Researcher: How can a nanobody suit a site where hydrophobic side chains lie among charged ones, across helices, strands and loops? It has to cover the oily patches without stranding polar groups away from water. The target is UPF0250 protein KDF62_15065, from Pseudomonadota.

Target sequence: MHEESIIEYPCDFPIKIMGKAEQDFARVALGIVKHHAPDFDEATMEIRASKGGNYLSITCTIRATSRRQLDQLYCALTEHPMVSVVL

Starting nanobody: QVQLQESGGGLVQAGGSLRLSCTTSGFSVKELTLSWFRQAPGEEREFVGAITAGRGRIDYADSVKGRFTISRDNAKNTFYLQMNSLKTEDTAVYYCAALSPYFAESGHPRTYWGQGTQVTVSS

Structure prediction before any mutation:
Amino acid sequence: MHEESIIEYPCDFPIKIMGKAEQDFARVALGIVKHHAPDFDEATMEIRASKGGNYLSITCTIRATSRRQLDQLYCALTEHPMVSVVL
Amino acid sequence: QVQLQESGGGLVQAGGSLRLSCTTSGFSVKELTLSWFRQAPGEEREFVGAITAGRGRIDYADSVKGRFTISRDNAKNTFYLQMNSLKTEDTAVYYCAALSPYFAESGHPRTYWGQGTQVTVSS
């Protein structure tokens, strides 16, 4: 059984990307996001450090244009070795 | 539908151990990124560790690395957090979470949360 609802595209779609606070994590995440959403404005990217500063949580709100775009973006983020969780 | 249920929490003395379980249904544990988060009163939910879908790469927050171990049992559809050398700072409600790489028919990726299990570490 599947839940049924319909996303109306285009829409603003927030994606939270979490990984270790290492050199280049934010740049790498941004690169992947811009590859799949070239119109993403990096000035709107939100970065928060964990309580201990060991992890970054990066929120990118993209203009999602299709399910295929979102599937490809999530797959690319999830497969990258620097990315621990995509929410 | 995807469901997650935590168990194994309780009261333990500092230096002690607990093993948390997250029983899953509606998917195979290999299909989703599975993670543990924790939340102490008055604080934001904090990442503890994760095992990625497919390859099964395991990442830990630095605060628990070397003390906590994540594992999964595909046959039991269960995801574990073994917590050793517990500290009072580990006191929190622990949540398991799953992120489906597959969108539901709605086109959203789904993050599924358990209800949480309390871990209390006394000095």

Modeller: None of these binders has been made or tested, so all structures and binding effects are predictions. Numbering is sequential along each chain, rather than by an antibody scheme. Each round makes a replacement in the parent sequence, meaning the best binder so far, and is judged against it.

Researcher: With F103R, in CDR3, does the nanobody bind better or worse than the parent sequence?

Modeller: Probably worse, by prediction. F103 rests against target R67, L70 and Y74, and its backbone hydrogen-bonds to R67. The arginine variant has no reliable pose, so repulsion from target R67 is only a possible explanation.

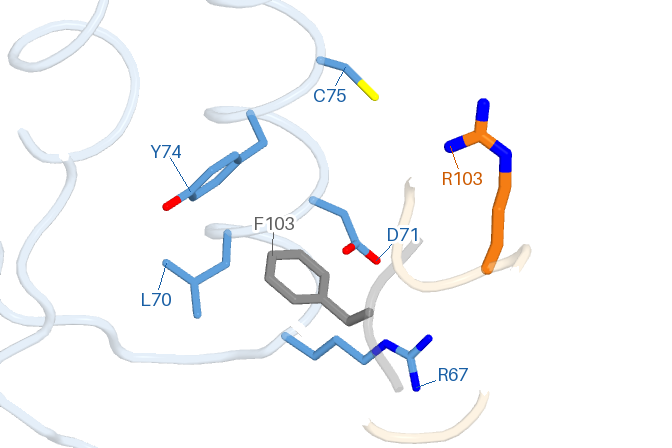
F103R overlaid on the earlier pose, with the old side chain gray, the new one orange, and target R67, L70, D71 and Y74 blue. In every panel, a dashed line is a polar contact in that particular model; the text goes by what most predictions agree on, which may be fewer bonds.

Researcher: Predict the consequence of A104Q, next along CDR3.

Modeller: Probably no change in engagement. Alanine only grazes target R67, and glutamine finds no lasting partner. Binder F103 loses its contact with target Y74, at no evident cost. A104 stays.

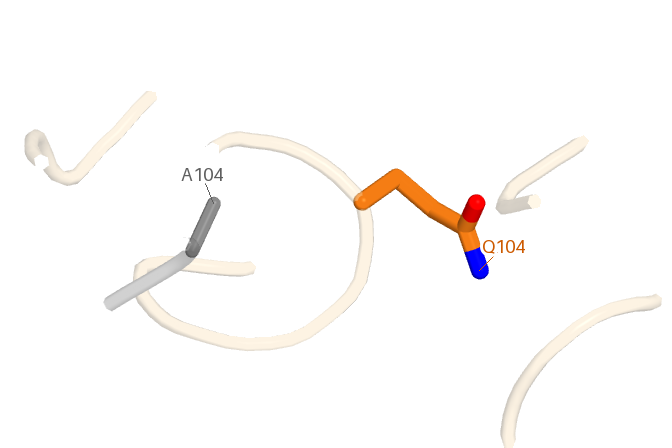
A104Q, with the old binder overlaid on the new pose and no target residue close enough to draw.

Researcher: Should D59I, in CDR2, be avoided?

Modeller: Yes, predicted binding drops. D59 sits against target S84 and hydrogen-bonds to it. Isoleucine's side chain cannot make that bond, which may explain why the variant cannot be placed with confidence.

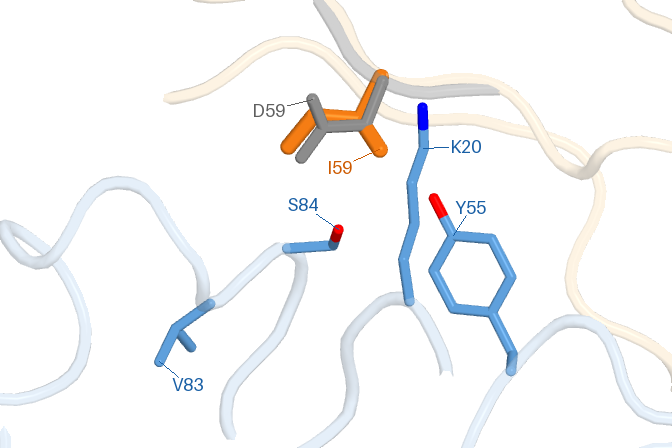
D59I overlaid on the earlier pose, with target K20, Y55, V83 and S84.

Researcher: Good or bad for binding: D59Y?

Modeller: Bad, with a large predicted loss and no dependable pose. Tyrosine can hydrogen-bond, but its ring is probably too bulky for the spot where aspartate meets target S84.

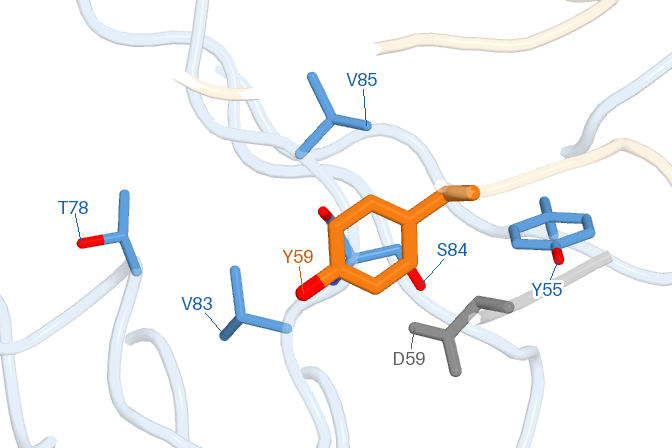
D59Y with target Y55, V83, S84 and V85.

Researcher: Give me a call on F103L: keep, cut or indifferent?

Modeller: Keep; predicted binding improves. Leucine trades the ring's contacts with target R67, L70 and Y74 for packing against I7 and a backbone hydrogen bond to D71. Binder Y102 now meets target C75, and binder R110 forms a salt bridge with target D71 and leans on Y74, while binder P109 leaves target F13 and Y74. The smaller side chain seems to let CDR3 resettle. F103L enters the parent sequence.

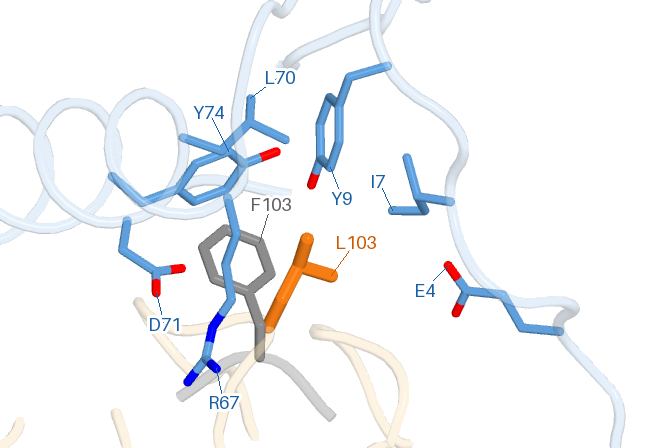
F103L with target I7, R67, L70, D71 and Y74.

Researcher: Tell me whether H108P, in CDR3, binds better or worse than that parent sequence.

Modeller: Worse, as modelled. Histidine has no stable contact here, and proline merely brushes target I7. Binder L99 moves from target L87 to Y74 and V86, and binder F37 picks up target L87. However, binder Y102 and L103 lose their packing against target D71 and I7, respectively. Proline may be distorting the loop.

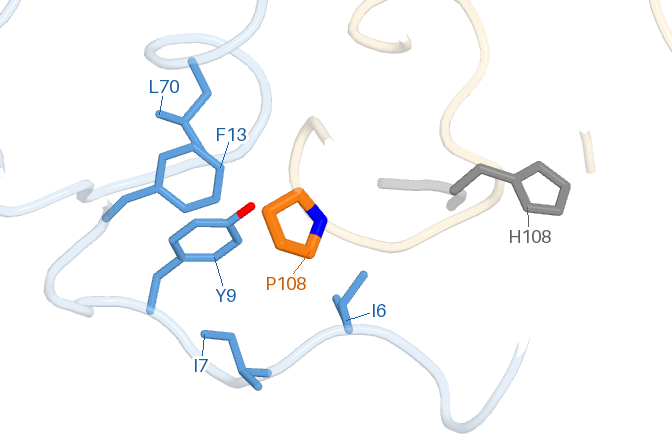
H108P, with the old binder overlaid on the new pose, near target I7, Y9 and F13.

Researcher: What consequence do you predict for R57M, in CDR2?

Modeller: Much weaker engagement is expected. R57 lies against target P81 and hydrogen-bonds to the backbone of target V83. Methionine is also long but has no side-chain donor, and the variant lacks a credible pose, suggesting that arginine's polar tip matters.

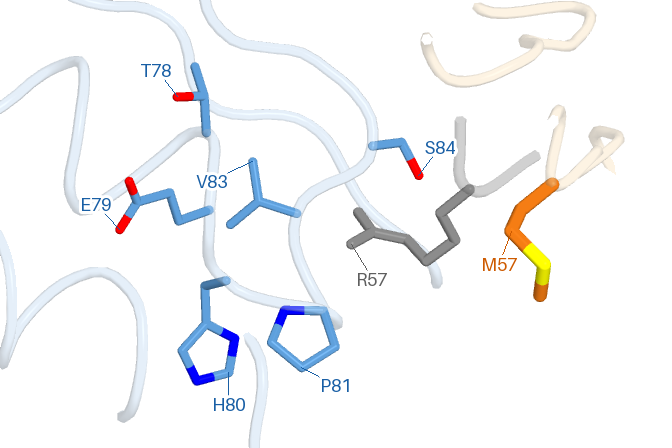
R57M with target H80, P81 and V83.

Researcher: Is D59R one to avoid?

Modeller: Yes, computed binding falls steeply, with no trustworthy pose. A long, positive side chain probably cannot reproduce aspartate's bond to target S84, and it may repel binder R57.

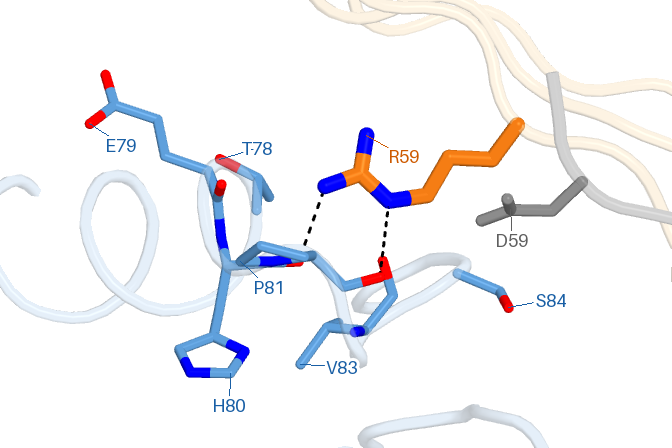
D59R with target P81, V83 and S84.

Researcher: Is Y102P, in CDR3, good or bad for binding?

Modeller: Good, with a large predicted gain. Tyrosine contacts target D71 and C75; proline keeps only D71, and the pose shifts. Binder R57 gains a hydrogen bond to the backbone of target T78, binder L99 moves from target L87 to Y74, and the backbone of binder A104 bonds to target R67. Binder L103 leaves target I7, and binder R110 loses its salt bridge. Proline may stiffen the loop in a shape that suits the target's helix. Y102P joins the parent sequence.

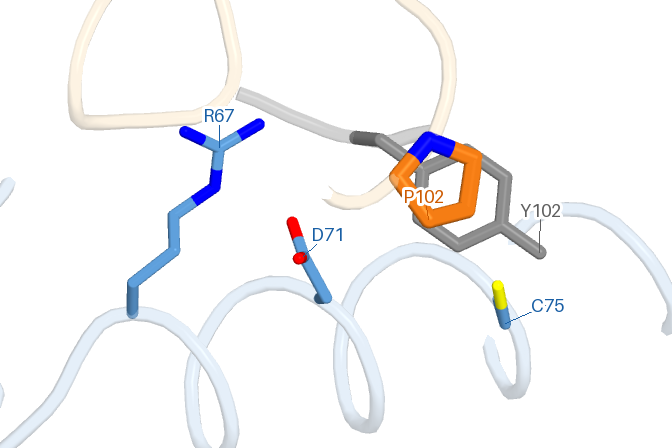
Y102P with target R67, D71 and C75.

Researcher: Keep, cut or indifferent: H108P in this new background?

Modeller: Cut; predicted binding worsens. Both histidine and proline lie against target I7 and F13. Binder P102 gains contact with target C75, and the backbone bond to target R67 passes from binder A104 to E105, but binder G107 loses its backbone bond to target Y9. In both backgrounds, proline here seems to disturb the rest of the loop.

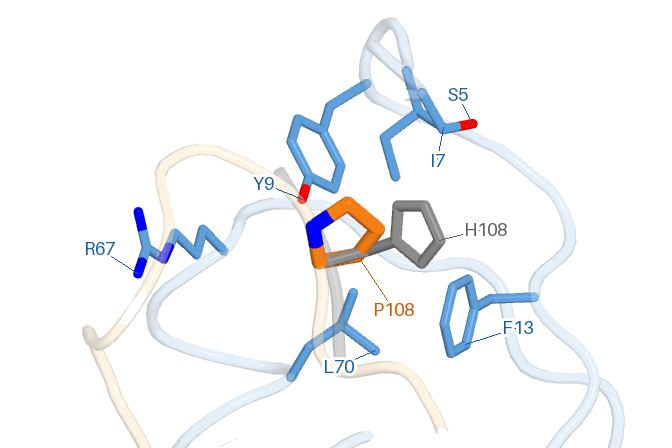
H108P with target I7, Y9, F13 and R67.

Researcher: Tell me how A50Q, in CDR2, binds compared with the parent sequence.

Modeller: Far worse, by prediction. Alanine only skims target S84, and the glutamine variant has no convincing pose. That light contact may mark a space too tight for a larger residue.

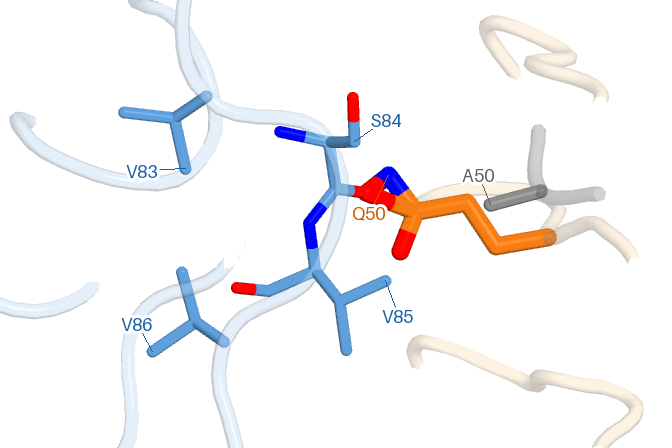
A50Q with target V83, S84, V85 and V86.

Researcher: Predict what D59Q does to engagement.

Modeller: Probably no change. Glutamine retains the hydrogen bond to target S84 and adds bonds to the target backbone at P81 and V83, while binder R57 loses its own bond to V83. The backbone of binder P101 also bonds to target R67. Preserving the S84 bond may be why glutamine is tolerated, though the parent sequence has changed since the earlier replacements here. D59 stays.

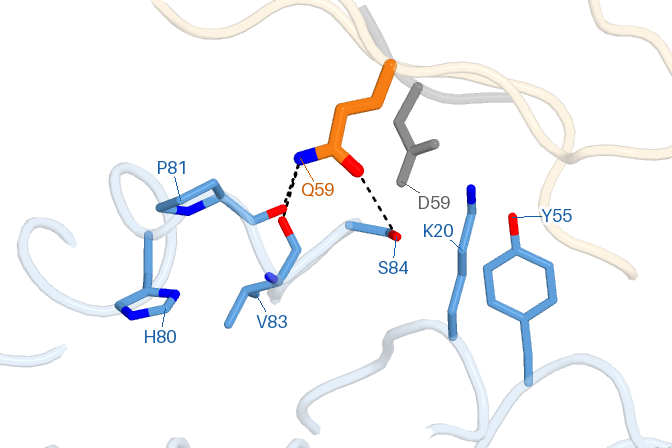
D59Q with target P81, V83 and S84.

Researcher: Should T33Q, in CDR1, be avoided?

Modeller: No, it boosts predicted binding. Threonine makes no persistent contact, whereas glutamine lies against target V85 and hydrogen-bonds to the backbone of target V86. Its extra length apparently brings an amide within reach of that strand. T33Q is carried forward.

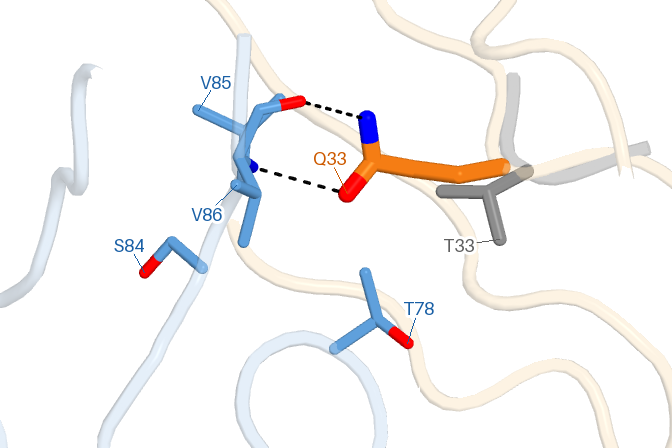
T33Q with target S84, V85 and V86.

Researcher: Good or bad for binding: E105R, in CDR3?

Modeller: Neither, as computed. Glutamate has no regular partner, and arginine only brushes target E4, perhaps too loosely for the opposite charges to help. E105 stays.

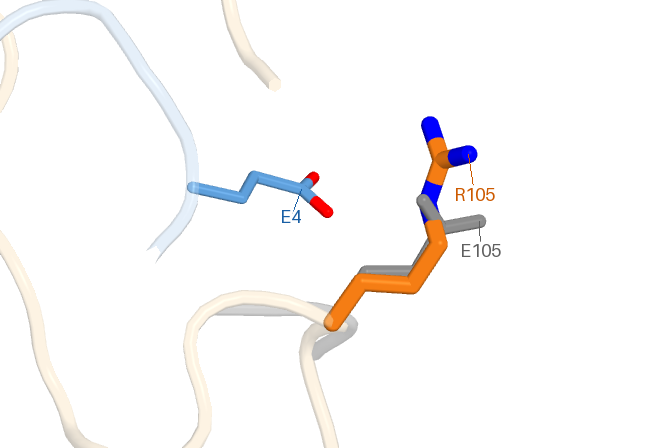
E105R with target E4.

Researcher: Your call on R55S, in CDR2: keep, cut or indifferent?

Modeller: Indifferent; predicted binding is flat. R55 bonds to the backbone of target E79 in the starting design, but in this background neither it nor serine holds a contact. The parent sequence stands.

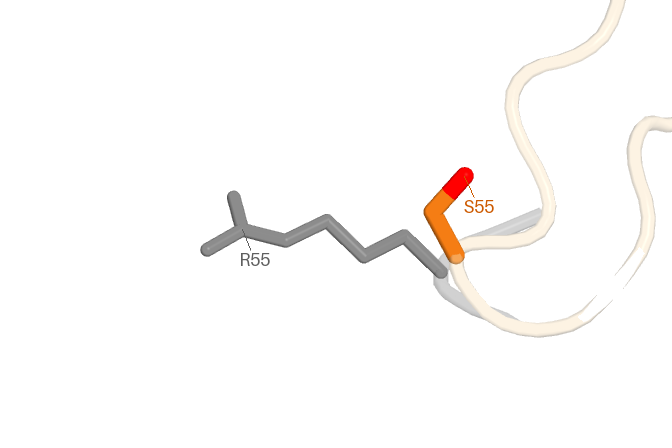
R55S, with no target residue near enough to draw.

Researcher: Tell me whether S106R, in CDR3, binds more or less tightly than the parent sequence.

Modeller: Neither; modelled binding looks about equal. Serine grazes target S5, and arginine grazes E4 and R67 as well. Binder P109 gains packing against target R67, while binder A104 loses its backbone bond there. These changes may offset each other, and S106 stays.

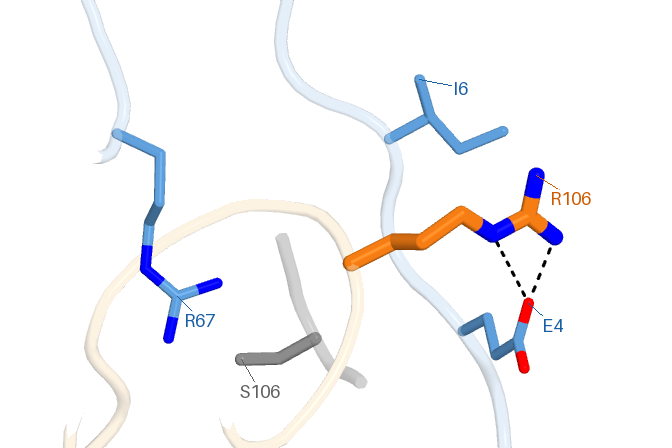
S106R, with the old binder overlaid on the new pose, near target E4, I6 and R67.

Researcher: Predict the consequence of R110T, also in CDR3.

Modeller: Engagement is probably unchanged. With its salt bridge to target D71 already gone, R110 only skims target E4, as does threonine, so there seems little to lose. Binder T111 slips off target L87 without a clear penalty. R110 stays.

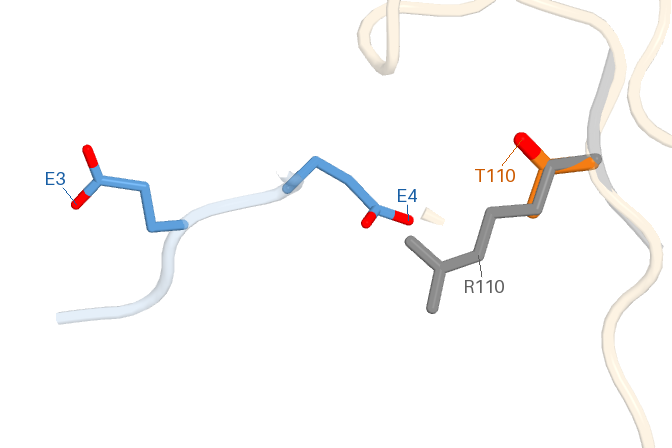
R110T with target E3 and E4.

Researcher: Should L103R be avoided?

Modeller: Not necessarily; it is predicted to be neutral. Arginine brings its positive charge near target R68 but keeps leucine's backbone bond to target D71. Arginine here is probably harmful in the starting design, where it displaces a packed ring. The position now seems to work mainly through its backbone. L103 stays.

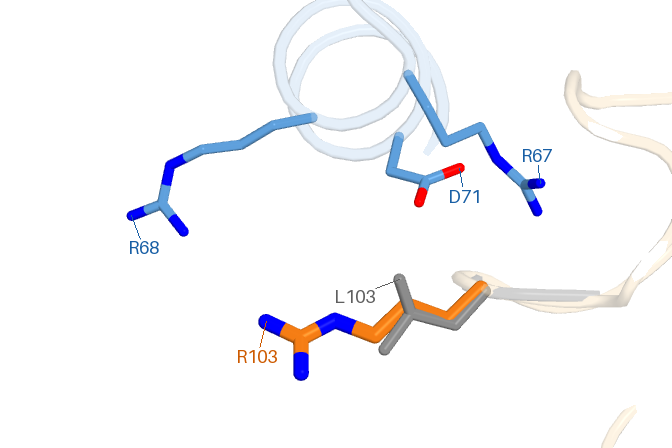
L103R with target R67, R68 and D71.

Researcher: Which design is best overall?

Modeller: The one carrying T33Q, Y102P and F103L. It is predicted to bind far better than the start, with a confidently modelled interface.

Final sequence: QVQLQESGGGLVQAGGSLRLSCTTSGFSVKELQLSWFRQAPGEEREFVGAITAGRGRIDYADSVKGRFTISRDNAKNTFYLQMNSLKTEDTAVYYCAALSPPLAESGHPRTYWGQGTQVTVSS

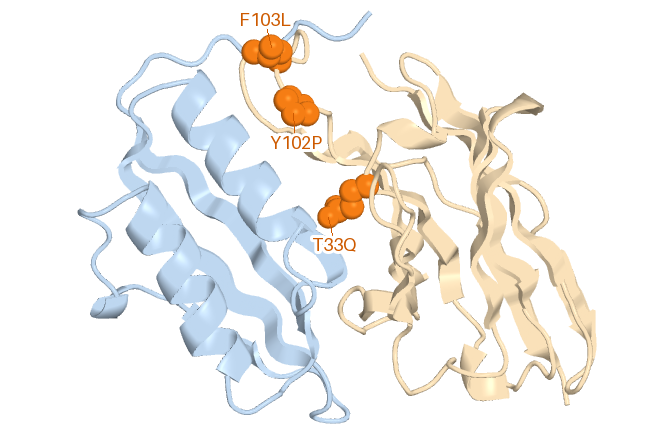
The whole final complex, with the target pale blue, the binder pale orange and the side chains changed by T33Q, Y102P and F103L as orange spheres.

Researcher: What does this target want from a binder?

Modeller: Along target H80 to V86, the predictions favor hydrogen-bonding side chains of suitable reach: glutamine at binder position 33, arginine at 57, and aspartate or glutamine at 59, with a small alanine at 50. The framework's aromatic F37, F47 and W113 together cover target M18, Y55, V85 and L87, while binder E43 and E44 pair with target K51 and R48, though no round probes these framework positions.

Against the helix carrying target R67, D71 and Y74, CDR3's shape appears to matter most. The predictions favor proline at 102 and leucine over phenylalanine at 103, with backbone hydrogen bonds and nonpolar packing from binder L99 and P109. Changing the charge at binder 55, 105, 106 or 110 brings no predicted gain. The replacements to avoid are proline at 108, methionine at 57, glutamine at 50, and isoleucine, tyrosine or arginine at 59.